User: A phenylalanine sits on one strand of this target, near valines and a proline-containing loop. The protein is a GreA/GreB family elongation factor from Ramlibacter, possibly just one domain of it, and the binder is a nanobody.

Target: MQSFVPRPPGRIVTQTDYVHLTRLLREGGPELPGASEVELALREGVLLASSSVAPGVVTMGAQVFLVGDADEPPTQVTLVYPQDADSASGRISVLSPLGAGLFGLSVGETASWRAFGRVHSARIVSVLAKHANARGVAP

Starting nanobody: EVQLVESGGGLVQAGGSLRLSCVASGITISNHLMAWYRQPPGNERDWVATIFLDLIYYADSVKGRFTVSRDNAKNTLYLQMNSLEPEDTATYYCWDQFADIWGQGTLVTVSS

The predicted pose of the binder on its target:
Amino acid sequence: MQSFVPRPPGRIVTQTDYVHLTRLLREGGPELPGASEVELALREGVLLASSSVAPGVVTMGAQVFLVGDADEPPTQVTLVYPQDADSASGRISVLSPLGAGLFGLSVGETASWRAFGRVHSARIVSVLAKHANARGVAP
Amino acid sequence: EVQLVESGGGLVQAGGSLRLSCVASGITISNHLMAWYRQPPGNERDWVATIFLDLIYYADSVKGRFTVSRDNAKNTLYLQMNSLEPEDTATYYCWDQFADIWGQGTLVTVSS
Repeated sequence: MQSFVPRPPGRIVTQTDYVHLTRLLREGGPELPGASEVELALREGVLLASSSVAPGVVTMGAQVFLVGDADEPPTQVTLVYPQDADSASGRISVLSPLGAGLFGLSVGETASWRAFGRVHSARIVSVLAKHANARGVAP
Repeated sequence: EVQLVESGGGLVQAGGSLRLSCVASGITISNHLMAWYRQPPGNERDWVATIFLDLIYYADSVKGRFTVSRDNAKNTLYLQMNSLEPEDTATYYCWDQFADIWGQGTLVTVSS
């Protein structure tokens, strides 16, 4: 007897992102940082048509505003494919620890990632699509 | 050609107020994440406050005393500092995250 009490989705994935990230993982191989976390999100996440995804979901190309611990400055990042990464401009690879920790989460959720020997976390305060040089991920 | 210029610093007694300005030229800052930092003498630069659109965040040490605002028509960021304490003594800098540029700083000295 199965009883599925609705639970918050772990990750939300657009069909467009699913296709492109599946190709990326197949071509890039497992040596990329964050690859296993993204692969898990693609496998176990909630797959939606791009038109059905709420605006606050972190999709590819999204500009994400993050608030960390007390007295840490807020920051913004743009989630991009690895070939488009540029840390100086805040464009982070989806396969980086932070990028993989953000992908498919929503405003109000807390991302976690491991870097520099410790676990970091930040709350997602705002998500904006179509920032700057990143193409919007509009369906 | 892209420049941030702070002004409004000076000597003030404890409990007093100052308003700092950061005027941007060569870029439009209205949609940029902007921040105020301060560097106390002989110490590292500390985060004070951040503004992006209508979202504003403050370091705990300044909450309730400092207010950030932006005038997009004048391309200017402000820091209103009230109830100043000697530990607020520092050079204050504005920073534009998008351009990754800093102003030259303006010195605030709070006497006891």

How should I read the mutations?

Expert: The structures and binding effects are all predictions, so they may be mistaken. Numbering runs sequentially along each chain, without an antibody scheme. Each trial is compared with the working design, the best so far. Initially that is the starting nanobody, which has no reliably modelled pose.

User: What does F52L do in the binder's CDR2?

Expert: It ranks worse and is dropped. Leucine keeps the position hydrophobic while removing the ring, but neither version docks convincingly, so contacts cannot explain the difference.

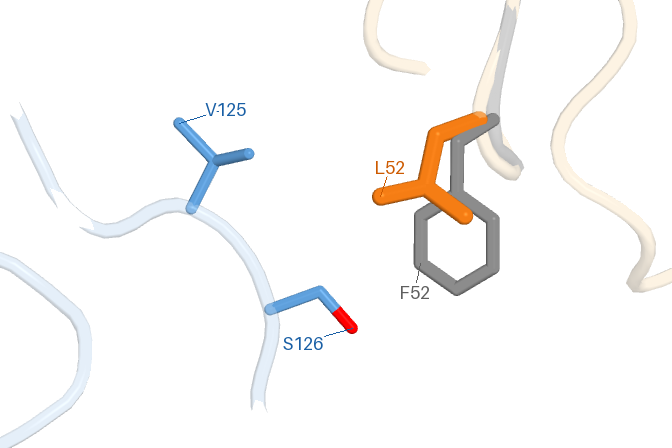
F52L near target V125 and S126, with the old binder overlaid on the new pose, the old side chain gray, the new one orange and target residues blue. Only one of the repeated predictions is pictured each time, with dashes for its possible hydrogen bonds; some don't hold up in repeat predictions, and the text doesn't count them.

User: And F52H, which keeps a ring?

Expert: This is also computed to be unfavorable, so F52 stays. Histidine is smaller and more polar than phenylalanine, but the pose remains too uncertain to show whether that matters.

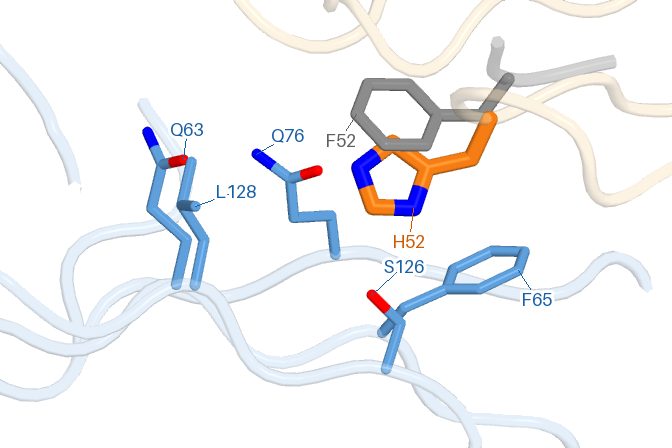
F52H with target Q63, F65, Q76, S126 and L128.

User: What about L33I in CDR1?

Expert: Predicted affinity is lower, and L33 is retained. Isoleucine moves the branch closer to the backbone, although without a settled pose there is no contact to blame.

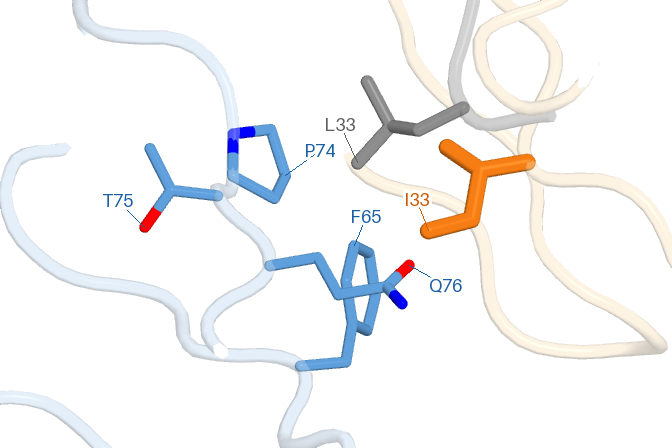
L33I with target F65, P74, T75 and Q76.

User: What happens with D100N in CDR3?

Expert: The modelled interaction gets much stronger, and D100N enters the working design. A credible pose now appears, in which N100 just grazes target A88. So light a contact hardly explains the gain. The mutation removes a negative charge with little change in shape, which may ease repulsion from target aspartates close to A88 in sequence.

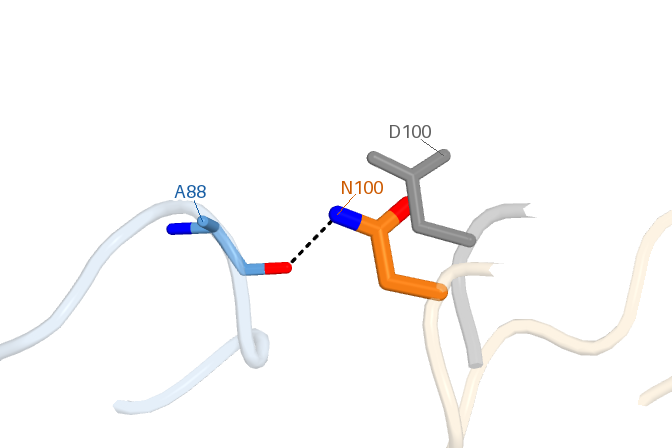
D100N beside target A88.

User: How does Y57I fare in CDR2?

Expert: It ranks far worse. Binder Y57 rests against target F65, V67 and P74, whereas with isoleucine the pose becomes unreliable. A short, branched side chain probably cannot cover that hydrophobic patch as a flat ring does.

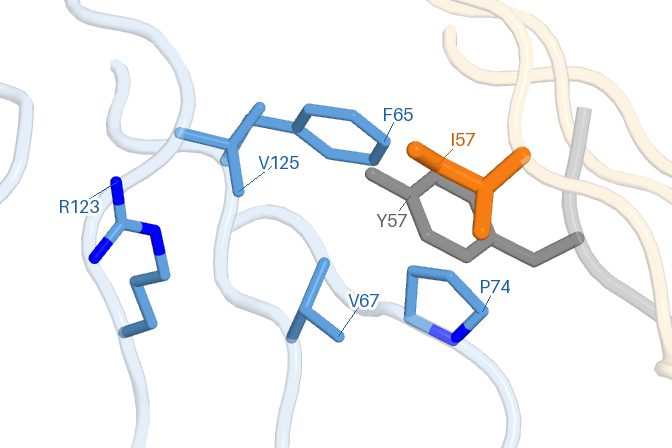
Y57I with target F65, V67, P74, R123 and V125.

User: And the larger ring of Y57W?

Expert: Predicted affinity is lower. Tryptophan keeps target P74 and reaches V125, but gives up F65 and V67. Elsewhere, binder L33 loses target T75, binder F52 loses target Q76, and binder Q97 loses its hydrogen bond to T75. The extra bulk seems to shift the whole interface.

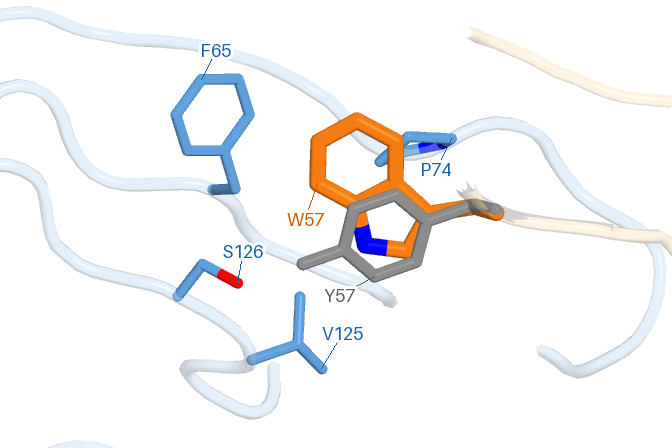
Y57W with target F65, P74, V125 and S126, the old binder superimposed on the new pose.

User: Y57F removes only the hydroxyl. What follows?

Expert: The modelled interaction gets much weaker. Tyrosine's contacts with target F65, V67 and P74 give way to an uncertain pose. This suggests that the hydroxyl matters, though no hydrogen bond from it is identified to explain why.

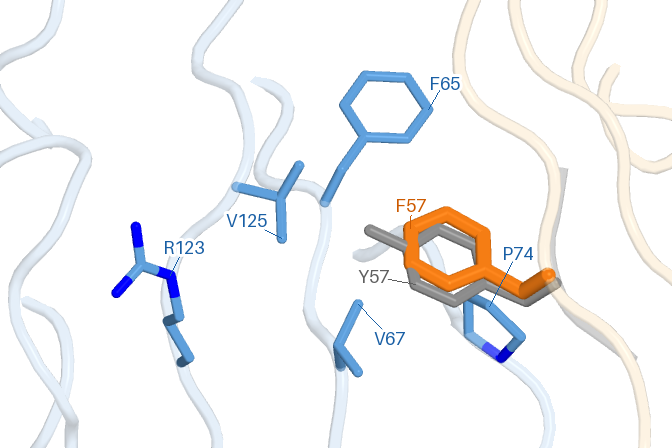
Y57F with target F65, V67, P74, R123 and V125.

User: Back in CDR1, what does L33Y do?

Expert: It is computed to be strongly unfavorable. In the working design, L33 nestles against target F65, T75 and Q76, but with tyrosine no dependable pose emerges. The space may be too tight for a long, rigid ring.

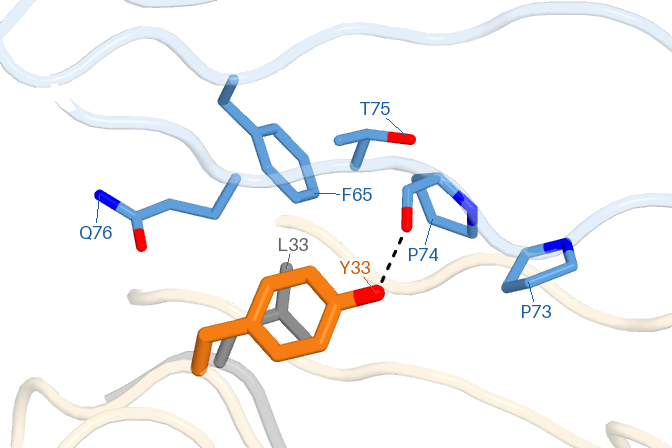
L33Y with target F65, P73, P74, T75 and Q76.

User: What about Y57H?

Expert: It ranks worse, so Y57 stays. Histidine touches the same target residues, F65, V67 and P74, perhaps covering them less fully. Both histidine and tryptophan preserve a pose, while phenylalanine and isoleucine do not. I infer that this position prefers a ring bearing a polar group, with tyrosine fitting best.

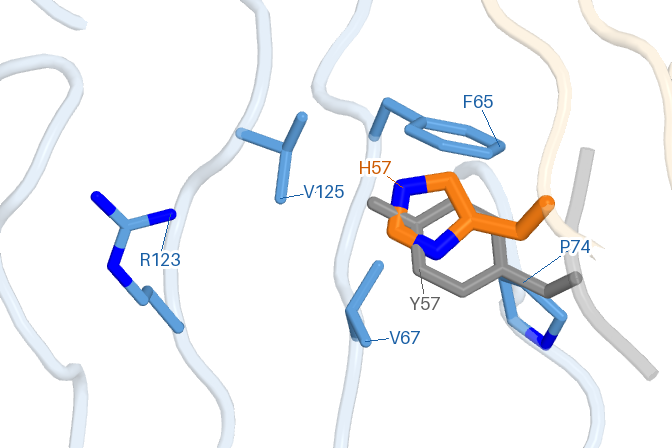
Y57H with target F65, V67, P74, R123 and V125.

User: How does N100Y compare with the asparagine?

Expert: Predicted affinity is lower, and N100 remains. Where asparagine only brushes target A88, tyrosine lies against both A88 and S89. The added contact does not explain the loss, though a small polar residue may simply suit this loop better.

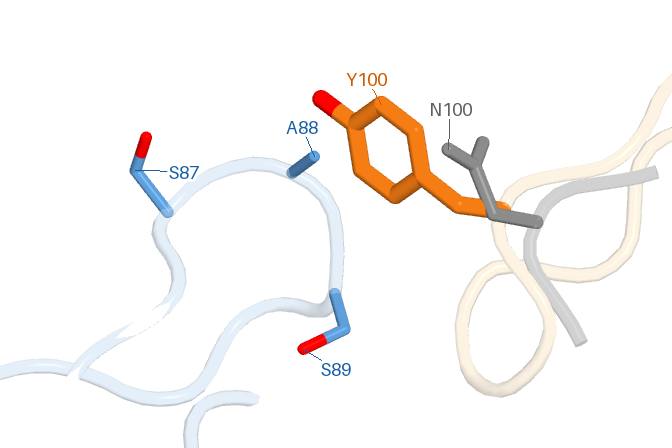
N100Y with target S87, A88 and S89.

User: What does a positive charge do, with L33K?

Expert: This ranks far worse. Leucine's packing against target F65, T75 and Q76 is replaced by an unsettled pose. Lysine would probably bring its charge into a sheltered spot with no acidic partner.

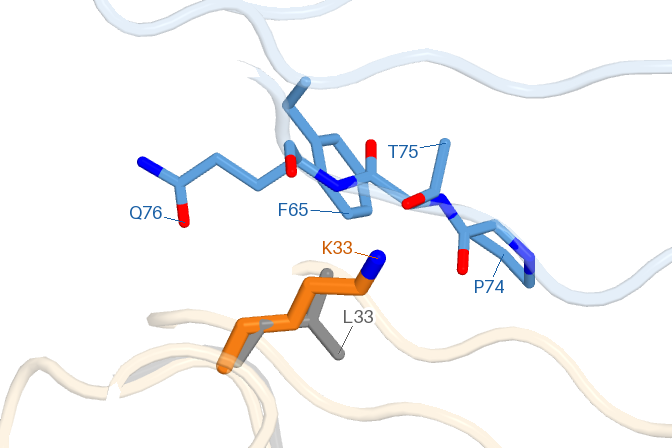
L33K with target F65, P74, T75 and Q76, the variant overlaid on the earlier design's pose.

User: And F98L in CDR3?

Expert: Predicted affinity is essentially unchanged, so the working design keeps F98. Phenylalanine has no consistent target contact, and leucine only skims target S89. The position appears to contribute little directly.

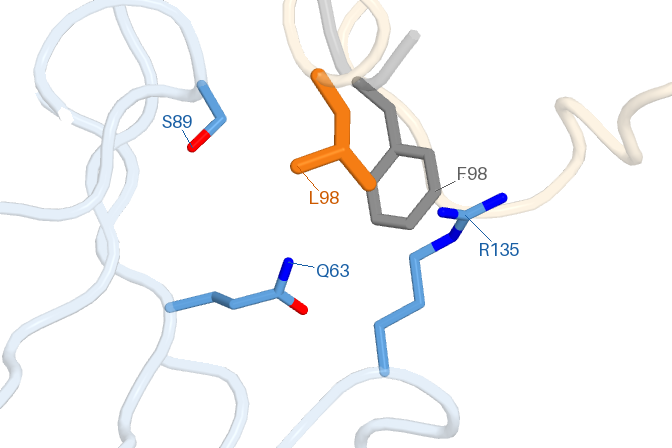
F98L with target Q63, S89 and R135.

User: What comes of L55Y in CDR2?

Expert: Predicted affinity is much higher, and L55Y joins D100N in the working design. Leucine touches only target F65, while tyrosine keeps that contact and extends to V125 and S126. Its broad ring plausibly bridges the two strands, covering hydrophobic surface while its hydroxyl tolerates the polar edge.

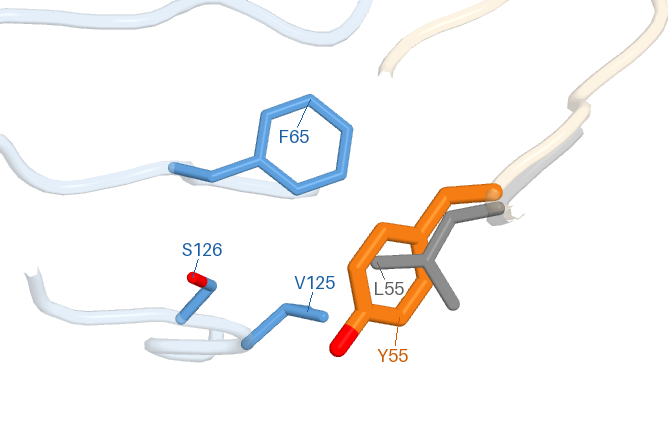
L55Y with target F65, V125 and S126.

User: How about Q97R in CDR3?

Expert: The modelled interaction gets far weaker, so Q97 stays. Glutamine hydrogen-bonds to target T75 and to the backbone of Q76, and also packs against Q76. Arginine retains only the backbone bond. Glutamine's compact amide can both donate and accept hydrogen bonds, which likely suits this strand better than a longer side chain that only donates.

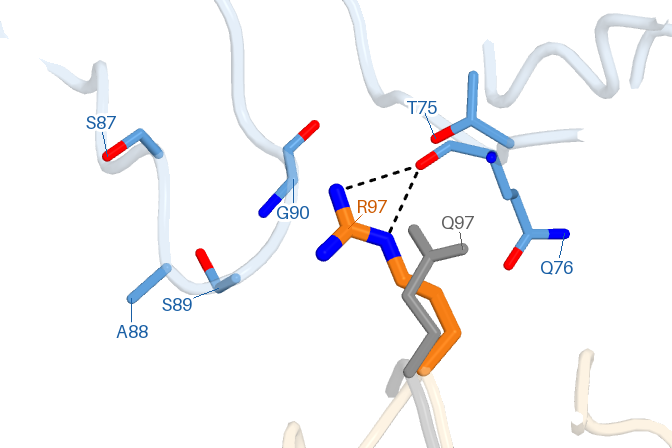
Q97R with target T75, Q76, S87, A88, S89 and G90.

User: What does L53Y do in CDR2?

Expert: It ranks about level with the working design and is not adopted. Leucine makes no lasting contact, and tyrosine only lightly meets target L128 and V137. The ring probably lies too far out to bury useful surface.

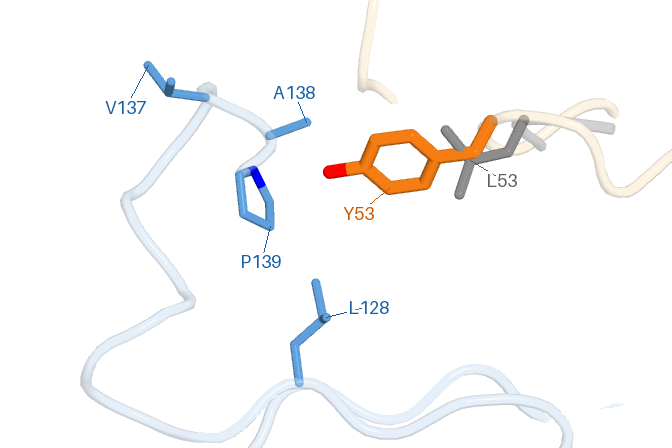
L53Y with target L128, V137, A138 and P139.

User: And L33I, now with N100 and Y55 present?

Expert: It is computed to be strongly unfavorable. Isoleucine still touches target F65 and Q76 but loses T75, and binder F52 loses its contact with target Q76. Since the two side chains are isomers, shape is the likely cause, with the earlier branch disturbing a neighbor's packing too.

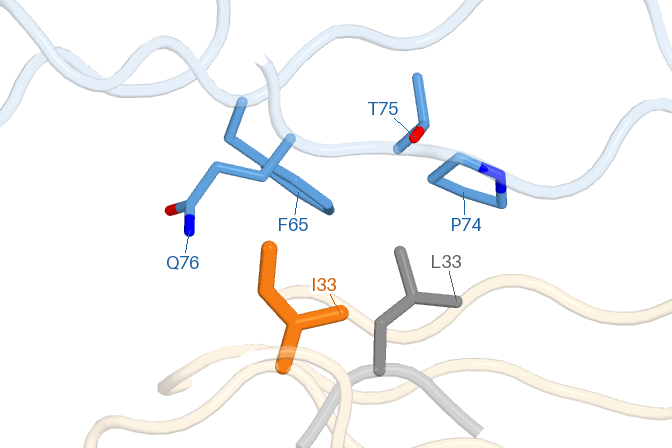
L33I with target F65, P74, T75 and Q76.

User: Which design is best overall?

Expert: The one carrying D100N and L55Y. It ranks far better than the start, although its predicted interface is only moderately confident.

Final nanobody: EVQLVESGGGLVQAGGSLRLSCVASGITISNHLMAWYRQPPGNERDWVATIFLDYIYYADSVKGRFTVSRDNAKNTLYLQMNSLEPEDTATYYCWDQFANIWGQGTLVTVSS

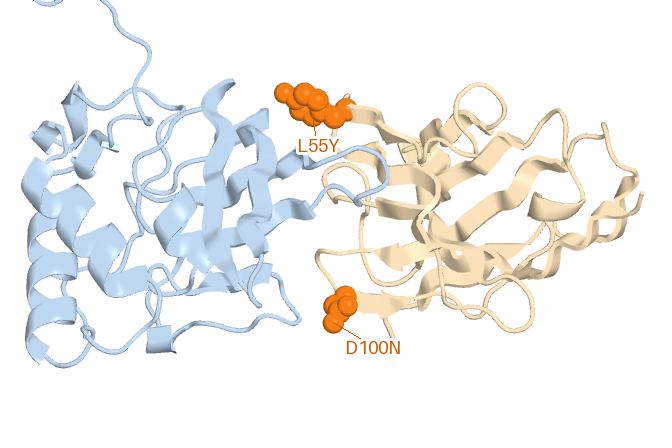
The final complex, with the target pale blue, the binder pale orange and the side chains that differ from the start as orange spheres.

User: What does this target want from a binder?

Expert: The predictions favor a close-fitting cluster around target F65, formed by binder L33, F52, Y55 and Y57. Position 33 does best with leucine, which also meets target T75 and Q76. Tyrosine at 55 extends the cluster to target V125 and S126, and tyrosine at 57 covers target V67 and P74. Phenylalanine is preferred at 52, though its alternatives are compared only without a reliable pose.

On the polar side, the predictions favor glutamine at 97 for hydrogen bonds to target T75 and Q76, and a small, neutral asparagine at 100.

The binder's framework contributes too. W47 lies along the target loop from D71 to P74, and CDR2's T50 touches P74. Binder D60 makes a backbone hydrogen bond to target D71, despite their like charges. None of these positions is varied here, so their preferences remain open.

The predictions argue against bulk, charge or early branching at 33, removing the hydroxyl or resizing the ring at 57, arginine at 97, and aspartate or tyrosine at 100. The swaps at 53 and 98 make little computed difference, so added contact seems most useful where it extends the cluster around target F65.